Shaping a nanobody to the surface of a fungal monooxygenase

How can one small binder satisfy a surface that mixes charged and oily side chains? The site on this antibiotic biosynthesis monooxygenase from Sordariomyceta is largely helical, with lysine, arginine and glutamate lying among leucine, phenylalanine and methionine. A partner must cover the nonpolar groups without stripping water from charges that it cannot pair.

Target sequence: MASTTTTTTTTKSGEPERALPNFYQMPGSATVFLEEAKVDVHAITIINTFVLKSSNEAELFLENWQRDSDFMRKQYGMLSTQLHRALGEASNMFVNVTQWESTKAFREAFHNPEFQMHLKNFPAGTHVYPVLLKKIAMPNACTA

Starting nanobody sequence: EVQLVESGGGLVQAGGSLRLSCVASGITSNLNRAAWYRQPPGNERDWVATIWDGFTDYADSVKGRFTVSRDNAKNTLYLQMNSLEPEDTATYYCWDTLENIWGQGTLVTVSS

Backbone model:
């Protein structure tokens, strides 16, 4: 059961506290997302569900997400990104849906030192649940 | 007060081996989420190898030649580098993701 705190954490200077997000394995996935990225798979979808400590961190999260997105959109194999916010007043959950040419392209972008150095810029207390997916074609329902 | 100190760099001939060490000191660093990067002369830092909660991974250019490992008792991250090539010449940096800090670097020079 998740507990949400309404208090934004700040440093002594009054700036919002930033930190590395807590990465969690999505229930139902077989391995952590970095292990999945080692397998060479093409045309993948990556979904990141972000749960903030509270809705008060949303502006800081969005500023950081914009910076990260500006970097990622320039990387080889990044095809598209769409950020969503969960419905409901003052929601503290965001979902990013990205399309990548391959797991290899994602892995190289993720480990780029420029991206790695900015991981600490999320609002403190951010949880992220990454999952790597491939499309499944179902007759008369959806295509891959 | 968290510090990372790399050591083990030096001059080695192509085909040789070196073992780099990164010792963490300070309040809570245990190098569970840590990595090696390298900066060739005149270039940007490139990813080499990562440890992430027991998972390991490597850049394609070093896969099969380099091995990252950790000794928890010594709070030390290692990079075993085998079959060294001149292209491996660089300053090697230890990175601790949880503490968001770099070490000072250790220079590796591989002569042909």
């Amino acid at each position: 059961m998740a507990s949400t705190t309404t208090t934004t954490t700040t440093t002594k200077s009054g700036e919002p506290e930033r930190a590395l997000p807590n990465f969690y394995q999505m229930p139902g996935s077989a391995t952590v997302f970095l292990e999945e990225a080692k397998v060479d798979v093409h045309a993948i979808t990556i979904i990141n569900t972000f749960v903030l400590k509270s809705s008060n961190e949303a502006e800081l999260f969005l500023e950081n997400w914009q910076r990260d997105s500006d970097f990622m959109r320039k990387q080889y194999g990044m095809l598209s990104t769409q950020l969503h916010r969960a419905l409901g007043e003052a929601s503290n959950m965001f979902v990013n849906v990205t399309q990548w040419e391959s797991t290899k392209a994602f892995r190289e972008a993720f480990h780029n030192p420029e991206f790695q150095m900015h991981l600490k810029n999320f609002p403190a207390g951010t949880h992220v649940y990454p999952v790597l997916l491939k499309k499944i074609a179902m007759p008369n329902a959806c295509t891959a | 007060e968290v510090q990372l100190v790399e050591s083990g760099g030096g001059l080695v001939q192509a085909g040789g081996s070196l073992r780099l060490s990164c010792v963490a000191s300070g309040i809570t660093s245990n190098l569970n989420r840590a990595a090696w990067y390298r900066q060739p002369p005149g270039n940007e830092r490139d990813w080499v190898a990562t440890i992430w909660d027991g998972f390991t991974d490597y850049a394609d250019s070093v896969k099969g030649r380099f091995t990252v490992s950790r000794d928890n008792a010594k709070n030390t991250l290692y990079l075993q580098m085998n079959s060294l090539e001149p292209e491996d010449t660089a300053t090697y940096y230890c990175w601790d993701t949880l503490e968001n800090i770099w070490g000072q670097g250790t220079l590796v020079t591989v002569s042909s």

All structures and effects described here come from computation, with outcomes judged by interface scores, and none has been measured in an experiment. Residues are numbered sequentially along each chain, not by an antibody scheme.

In the starting model, the nanobody's CDR2 loop reaches from the target's Phe23 and Leu34 to its Lys38, Arg107 and His111. CDR3 meets target Leu20 and the helix bearing Gln116, Met117 and Lys120, while framework residues add contacts around Lys104, Arg107, His111 and Pro113. Each trial makes replacements in the template, the best nanobody so far, and is compared with it.

1. Three CDR2 neighbours change together: Thr56 to Ile, Asp57 to Tyr and Tyr58 to Asp. Predicted affinity is far lower. In the template, Asp57 forms a salt bridge with target Arg107, flanked by backbone hydrogen bonds from position 56 to target Lys38 and from position 58 to Arg107. Moving the acid one place along may break that pairing, but the variant cannot be placed reliably enough to tell. The template stands.

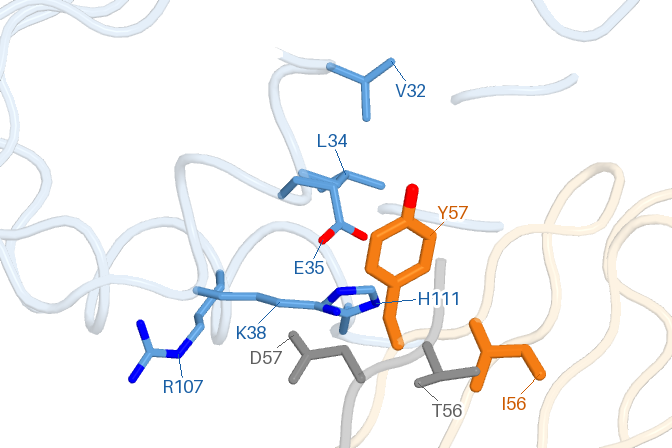
Asp57 to Tyr and Thr56 to Ile near Lys38 and Arg107, with old side chains gray, new ones orange and target residues blue. Here and below, any dashes link polar atoms that lie close in one sampled model; the text follows the consensus of the predictions, so the two can differ.

2. Asp57 to His in CDR2 and Thr97 to Ile in CDR3 are predicted to be severely damaging. Histidine cannot supply the negative charge that faces target Arg107, and isoleucine removes a hydroxyl beside target Leu20. With no dependable model of the complex, either could be responsible, and neither is kept.

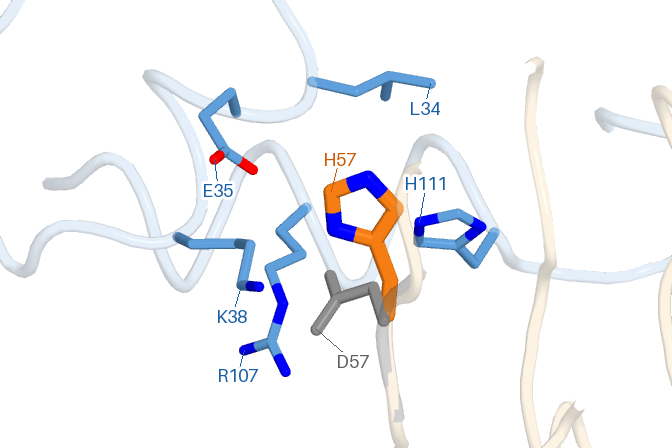
Asp57 to His, laid onto the template's pose, near target Lys38, Arg107 and His111.

3. With Phe55 to Val and Tyr58 to Gln in CDR2, plus Leu98 to Phe in CDR3, the design is far superior by the score. Valine keeps the contacts with target Leu34 and Glu35 but gives up Lys38. Gln58 retains the backbone bond to Arg107, and Phe98 only grazes Leu20. The nanobody shifts, and its Thr50 gains a hydrogen bond to target His111. Smaller CDR2 side chains may allow better seating, though no single replacement can be credited. All three enter the template.

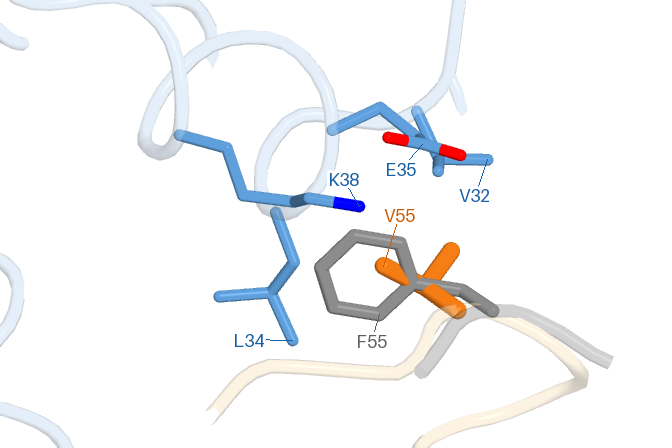
Phe55 to Val beside target Leu34, Glu35 and Lys38.

4. Asn30 to Gly in CDR1, Asp57 to Tyr and Gln58 to Tyr in CDR2, and Phe98 to Asp in CDR3 give a much lower predicted affinity. No trustworthy pose emerges. Asn30 has no steady contact to lose, whereas Asp57 again surrenders the charge that pairs with target Arg107, making it a plausible suspect. The set is discarded.

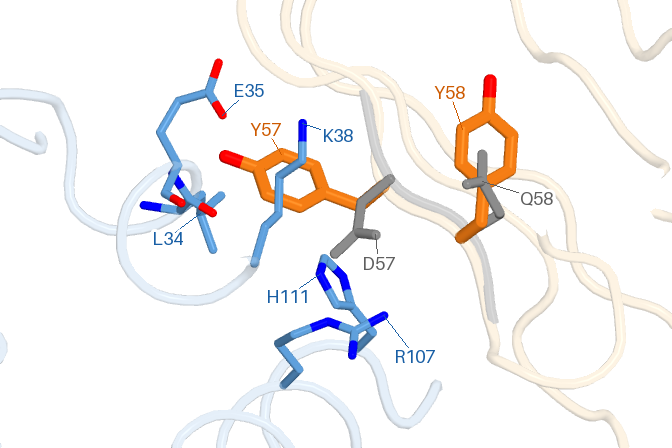
Asp57 to Tyr and Gln58 to Tyr, overlaid on the template's pose, near target Lys38 and Arg107.

5. The combination of Arg33 to Phe in CDR1, Val55 to Glu, Gln58 to Tyr and Phe98 to Asp is far inferior by the score. Arg33 sits at the fringe of target Leu20, Pro21 and Phe23, and Val55 rests against Leu34 and Glu35. A glutamate there could repel Glu35 and would cover leucine poorly, although the binding mode is too uncertain to confirm this. The template is unchanged.

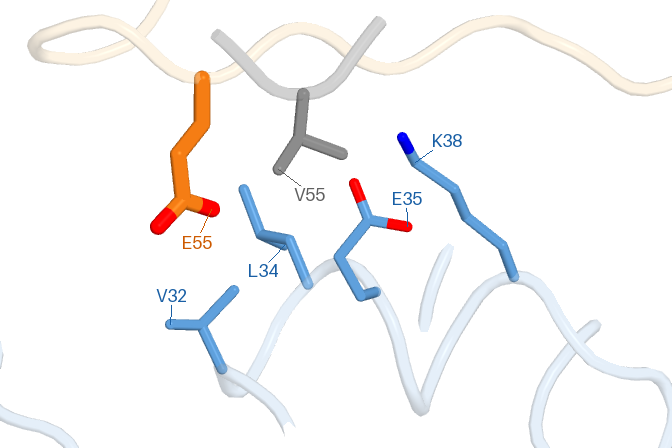
Val55 to Glu next to target Leu34 and Glu35.

6. Thr50 to Ser and Thr56 to Ile, both in CDR2, are predicted to be advantageous. Ser50 only brushes target His111, where threonine both nestled and formed a hydrogen bond. Ile56 keeps the bond to target Lys38, which uses the backbone and so needs no particular side chain. These contacts do not explain the gain. Both replacements are carried forward.

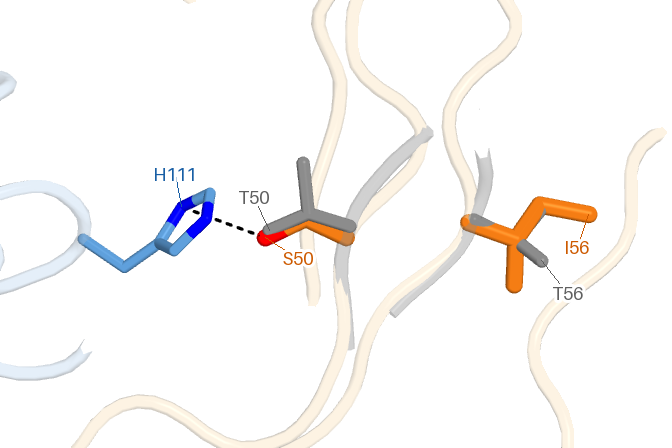
Thr50 to Ser and Thr56 to Ile, with target His111.

7. Replacing Leu31 with Phe in CDR1 and returning Ile56 to Thr lowers predicted affinity. Neither residue at position 31 touches the target steadily, and the backbone bond from position 56 to target Lys38 persists. The cause may lie in loop shape, which these contacts cannot reveal. Leu31 and Ile56 stay.

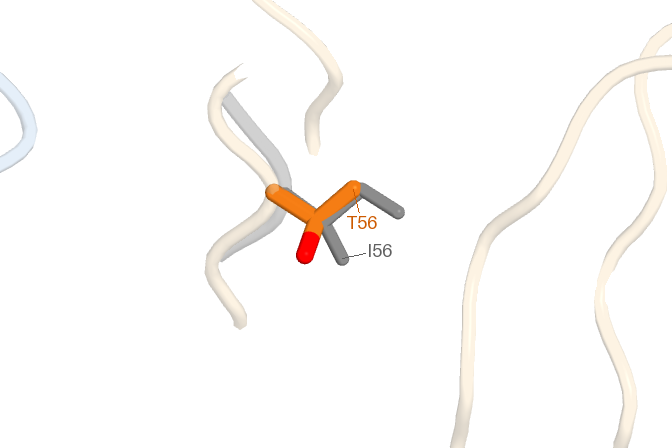
Ile56 to Thr, with no target residue close enough to be drawn.

8. Val55 to Asn, Asp57 to Asn and Thr97 to Ile are together predicted to be highly damaging, and the complex is left unresolved. Asparagine resembles aspartate in shape but offers target Arg107 no charge, and at position 55 it brings a polar group to Leu34. Isoleucine also lacks the hydroxyl of Thr97, a residue that now hydrogen-bonds to target Gln116. Any of these could contribute, and all are dropped.

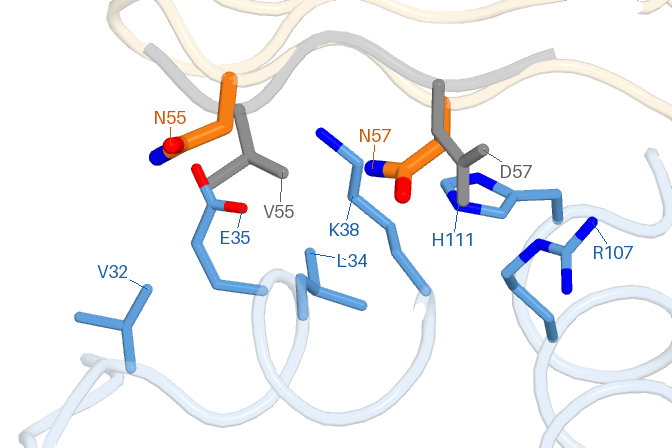
Asp57 to Asn and Val55 to Asn, set on the template's pose, near target Leu34, Lys38 and Arg107.

9. A variant carrying Arg33 to Pro, Ser50 to Asp and Val55 to Ala is greatly inferior by the score. Proline may distort CDR1, aspartate could bury a charge beside target His111, and alanine offers less surface to Leu34. Without a credible pose these remain possibilities. The template holds.

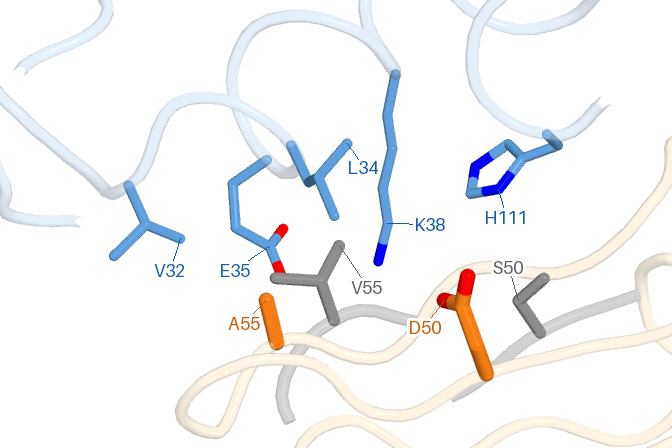
Val55 to Ala and Ser50 to Asp, with target Leu34, Glu35 and His111.

10. In CDR3, Thr97 to Leu and Phe98 to Asp are predicted to be tolerated, with little net change. Leu97 loses the hydrogen bond to target Gln116 but reaches Leu119 and Lys120 as well as Leu20. Asp98 leaves Leu20 and makes a backbone hydrogen bond to Lys120. Elsewhere the nanobody's Arg33 settles against Leu20, while its Asp60 loses a salt bridge to target Lys104 and its Asn100 loses contact with Lys120. Gains and losses appear to cancel, so the template is retained.

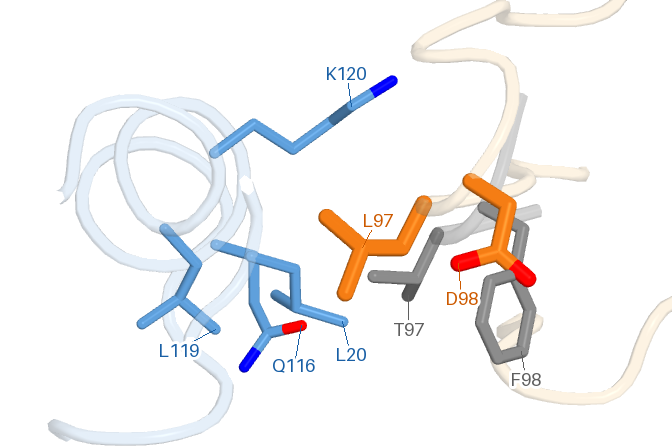
Thr97 to Leu and Phe98 to Asp among target Leu20, Gln116, Leu119 and Lys120.

11. Predicted affinity falls sharply with Val55 to Leu, Asp57 to Glu and Phe98 to Tyr. Leu55 and Tyr98 keep their predecessors' contacts. Glu57 still touches target Lys38, but exchanges the Arg107 salt bridge for a hydrogen bond to His111. This suggests that charge alone is insufficient, since an extra methylene can send the carboxylate to another partner. The accompanying replacements prevent firm attribution, and none is adopted.

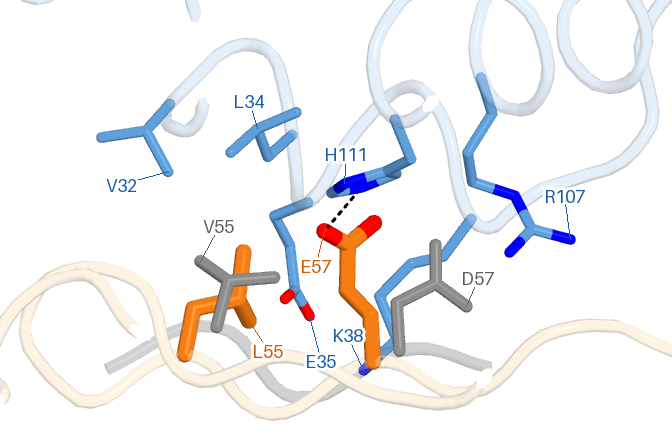
Val55 to Leu and Asp57 to Glu near target Leu34, Lys38, Arg107 and His111.

12. Ser50 to Thr, Val55 to Phe, Asp57 to Tyr and Thr97 to Phe prove far inferior by the score. Aromatic rings now occupy positions that faced target Leu34, Arg107 and Leu20. Crowding and loss of the salt bridge are both reasonable explanations, but the model settles on no reliable arrangement. The template stays.

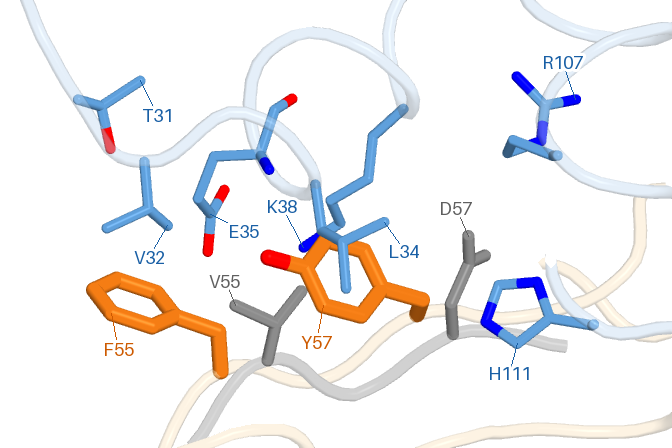
Asp57 to Tyr and Val55 to Phe near target Leu34, Glu35, Lys38 and Arg107.

13. Ser50 to Thr, Val55 to Phe, Ile56 to Thr and Phe98 to Leu restore four starting residues, and predicted affinity is much lower. Thr50 lies more fully against target His111 and Phe55 regains Lys38, while the nanobody's Thr97 loses its hydrogen bond to Gln116. More contact by individual residues need not mean a better fit. Only Gln58 distinguishes this variant from the start, so it cannot alone account for the template's advantage. The reversions are rejected.

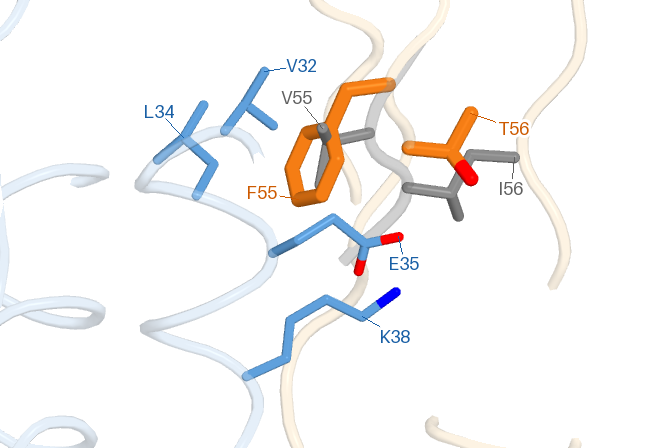
Val55 to Phe and Ile56 to Thr beside target Leu34, Glu35 and Lys38.

14. Trp52 to Arg and Ala59 to Phe, both in CDR2, are predicted to be strongly damaging. The template's Trp52 lies among target Phe23, Leu34, Phe110 and Leu119, whereas Ala59 only skims Glu108. Putting a charged chain into that hydrophobic cluster is the likelier problem, though the variant's placement is uncertain and the phenylalanine may contribute. Neither is taken up.

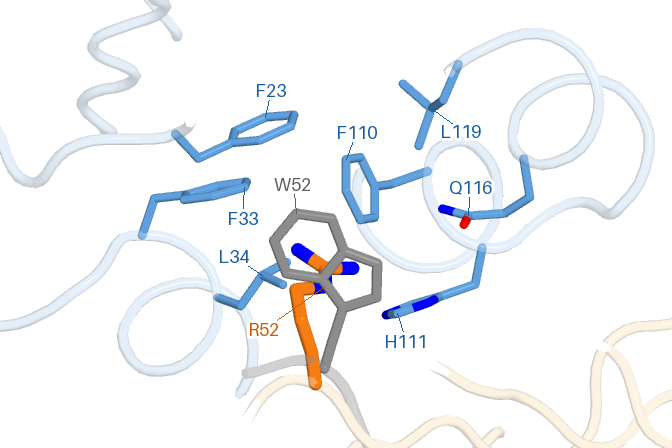
Trp52 to Arg, superimposed on the template's pose, among target Phe23, Leu34, Phe110 and Leu119.

15. With Arg33 to His, Ile56 to Gln, Thr97 to Leu and Phe98 to Asp, predicted affinity is higher. His33 rests on target Leu20, which the nanobody's Trp52 now also reaches, and Gln56 preserves the backbone bond to Lys38. Leu97 moves against Gln116, Met117 and Lys120, and both it and Asp98 form backbone hydrogen bonds with Lys120. The nanobody's Trp95 gains target Pro113, its Asn100 trades Lys120 for Met117, and its Trp102 leaves Met117. Because the CDR3 pair was neutral in trial 10, the gain seems to need His33, Gln56 or both, perhaps in concert with that pair. All four join the template.

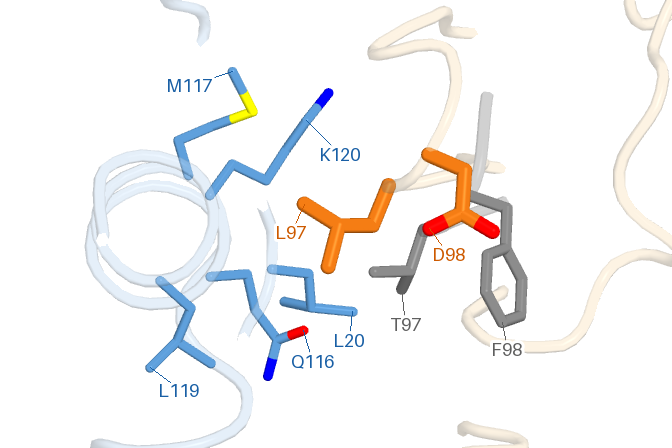
Thr97 to Leu and Phe98 to Asp, with target Leu20, Gln116, Met117 and Lys120.

16. His33 to Leu, Trp52 to Met, Asp57 to Trp and Asn100 to His in CDR3 make a design far inferior by the score, with no convincing pose. Methionine is nonpolar but lacks the broad ring that spans the target's hydrophobic cluster, and tryptophan cannot form a salt bridge with Arg107. The contacts of His33 with target Leu20 and of Asn100 with Thr4 and Met117 are also at risk. The template is kept.

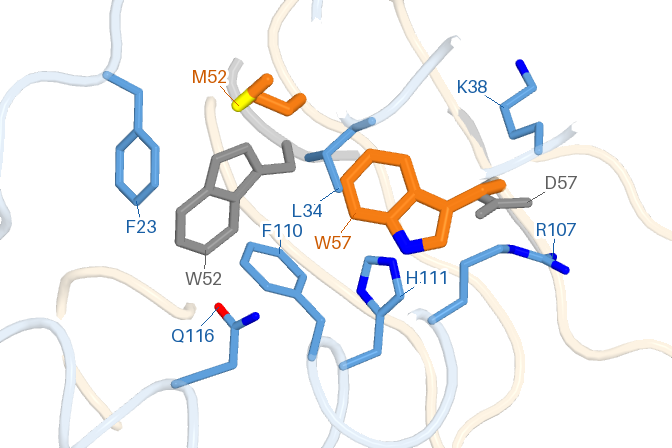
Trp52 to Met and Asp57 to Trp, laid onto the template's pose, near target Phe23, Leu34, Arg107 and Phe110.

17. His33 to Val, Gln58 to Trp and Asn100 to Asp are predicted to be very damaging. Val33 leaves target Leu20 and only grazes Gln116, while Trp58 keeps the backbone bond to Arg107. Asp100 loses the hydrogen bond to the backbone of target Thr4, possibly because it lacks asparagine's amide donor, and is only loosely near Met117 and Lys120. The nanobody's Leu97 exchanges Met117 for Leu20, its Trp52 loses Leu20 and its Trp95 loses Pro113. The interface appears to loosen broadly, and the variant is set aside.

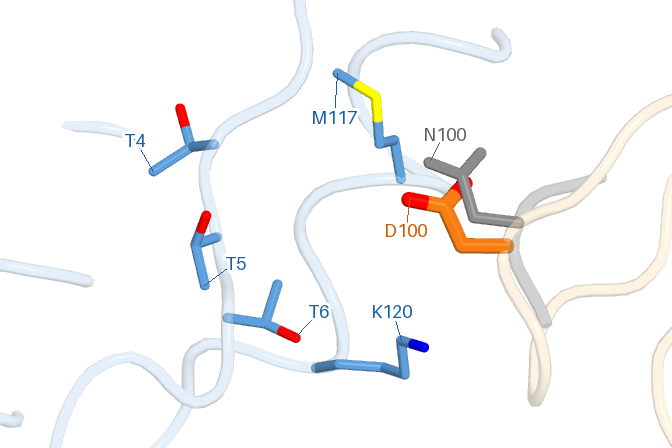
Asn100 to Asp near target Thr4, Met117 and Lys120.

The best design overall is the template from trial 15, which is far superior to the start by the score and has a confidently modelled interface. It carries His33, Ser50, Val55, Gln56, Gln58, Leu97 and Asp98, and in this model Ser50 hydrogen-bonds to target His111.

Final nanobody sequence: EVQLVESGGGLVQAGGSLRLSCVASGITSNLNHAAWYRQPPGNERDWVASIWDGVQDQADSVKGRFTVSRDNAKNTLYLQMNSLEPEDTATYYCWDLDENIWGQGTLVTVSS

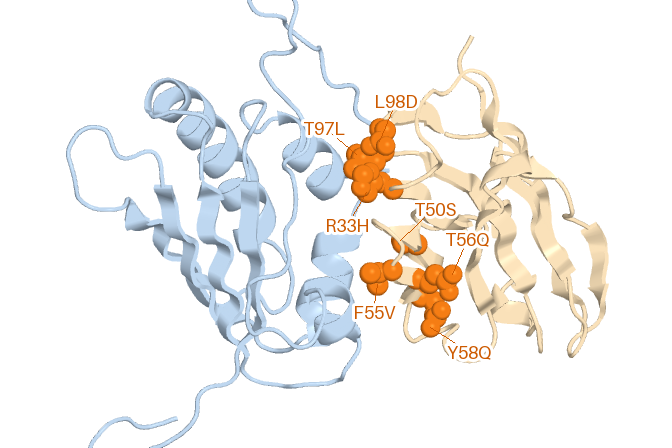
The whole final complex, with the target pale blue, the nanobody pale orange and side chains that differ from the start as orange spheres.

For this target, the predictions favor a large aromatic side chain at nanobody position 52, covering target Leu20, Phe23, Leu34, Phe110 and Leu119, and a short acid at position 57, paired with Arg107 alongside framework Asp60. Every variant that replaces Trp52 or Asp57 fares far worse, although always with other replacements present. Compact residues accompany the gains nearby: valine at 55 against target Leu34 and serine at 50 beside His111. Positions 56 and 58 bond through their backbones, and both hold glutamine in the best design.

The predictions also favor His33 against target Leu20, together with nonpolar Trp95 and Leu97 along the helix from Pro113 to Lys120. Backbone bonds from positions 97 and 98 to Lys120 and a neutral Asn100 near target Thr4 complete that side, while framework Tyr37 and Trp47 support the contact with His111. The changes to avoid, by the same predictions, are neutralizing or lengthening the acid at 57, removing the ring at 52, and placing a bulky or polar residue at 55.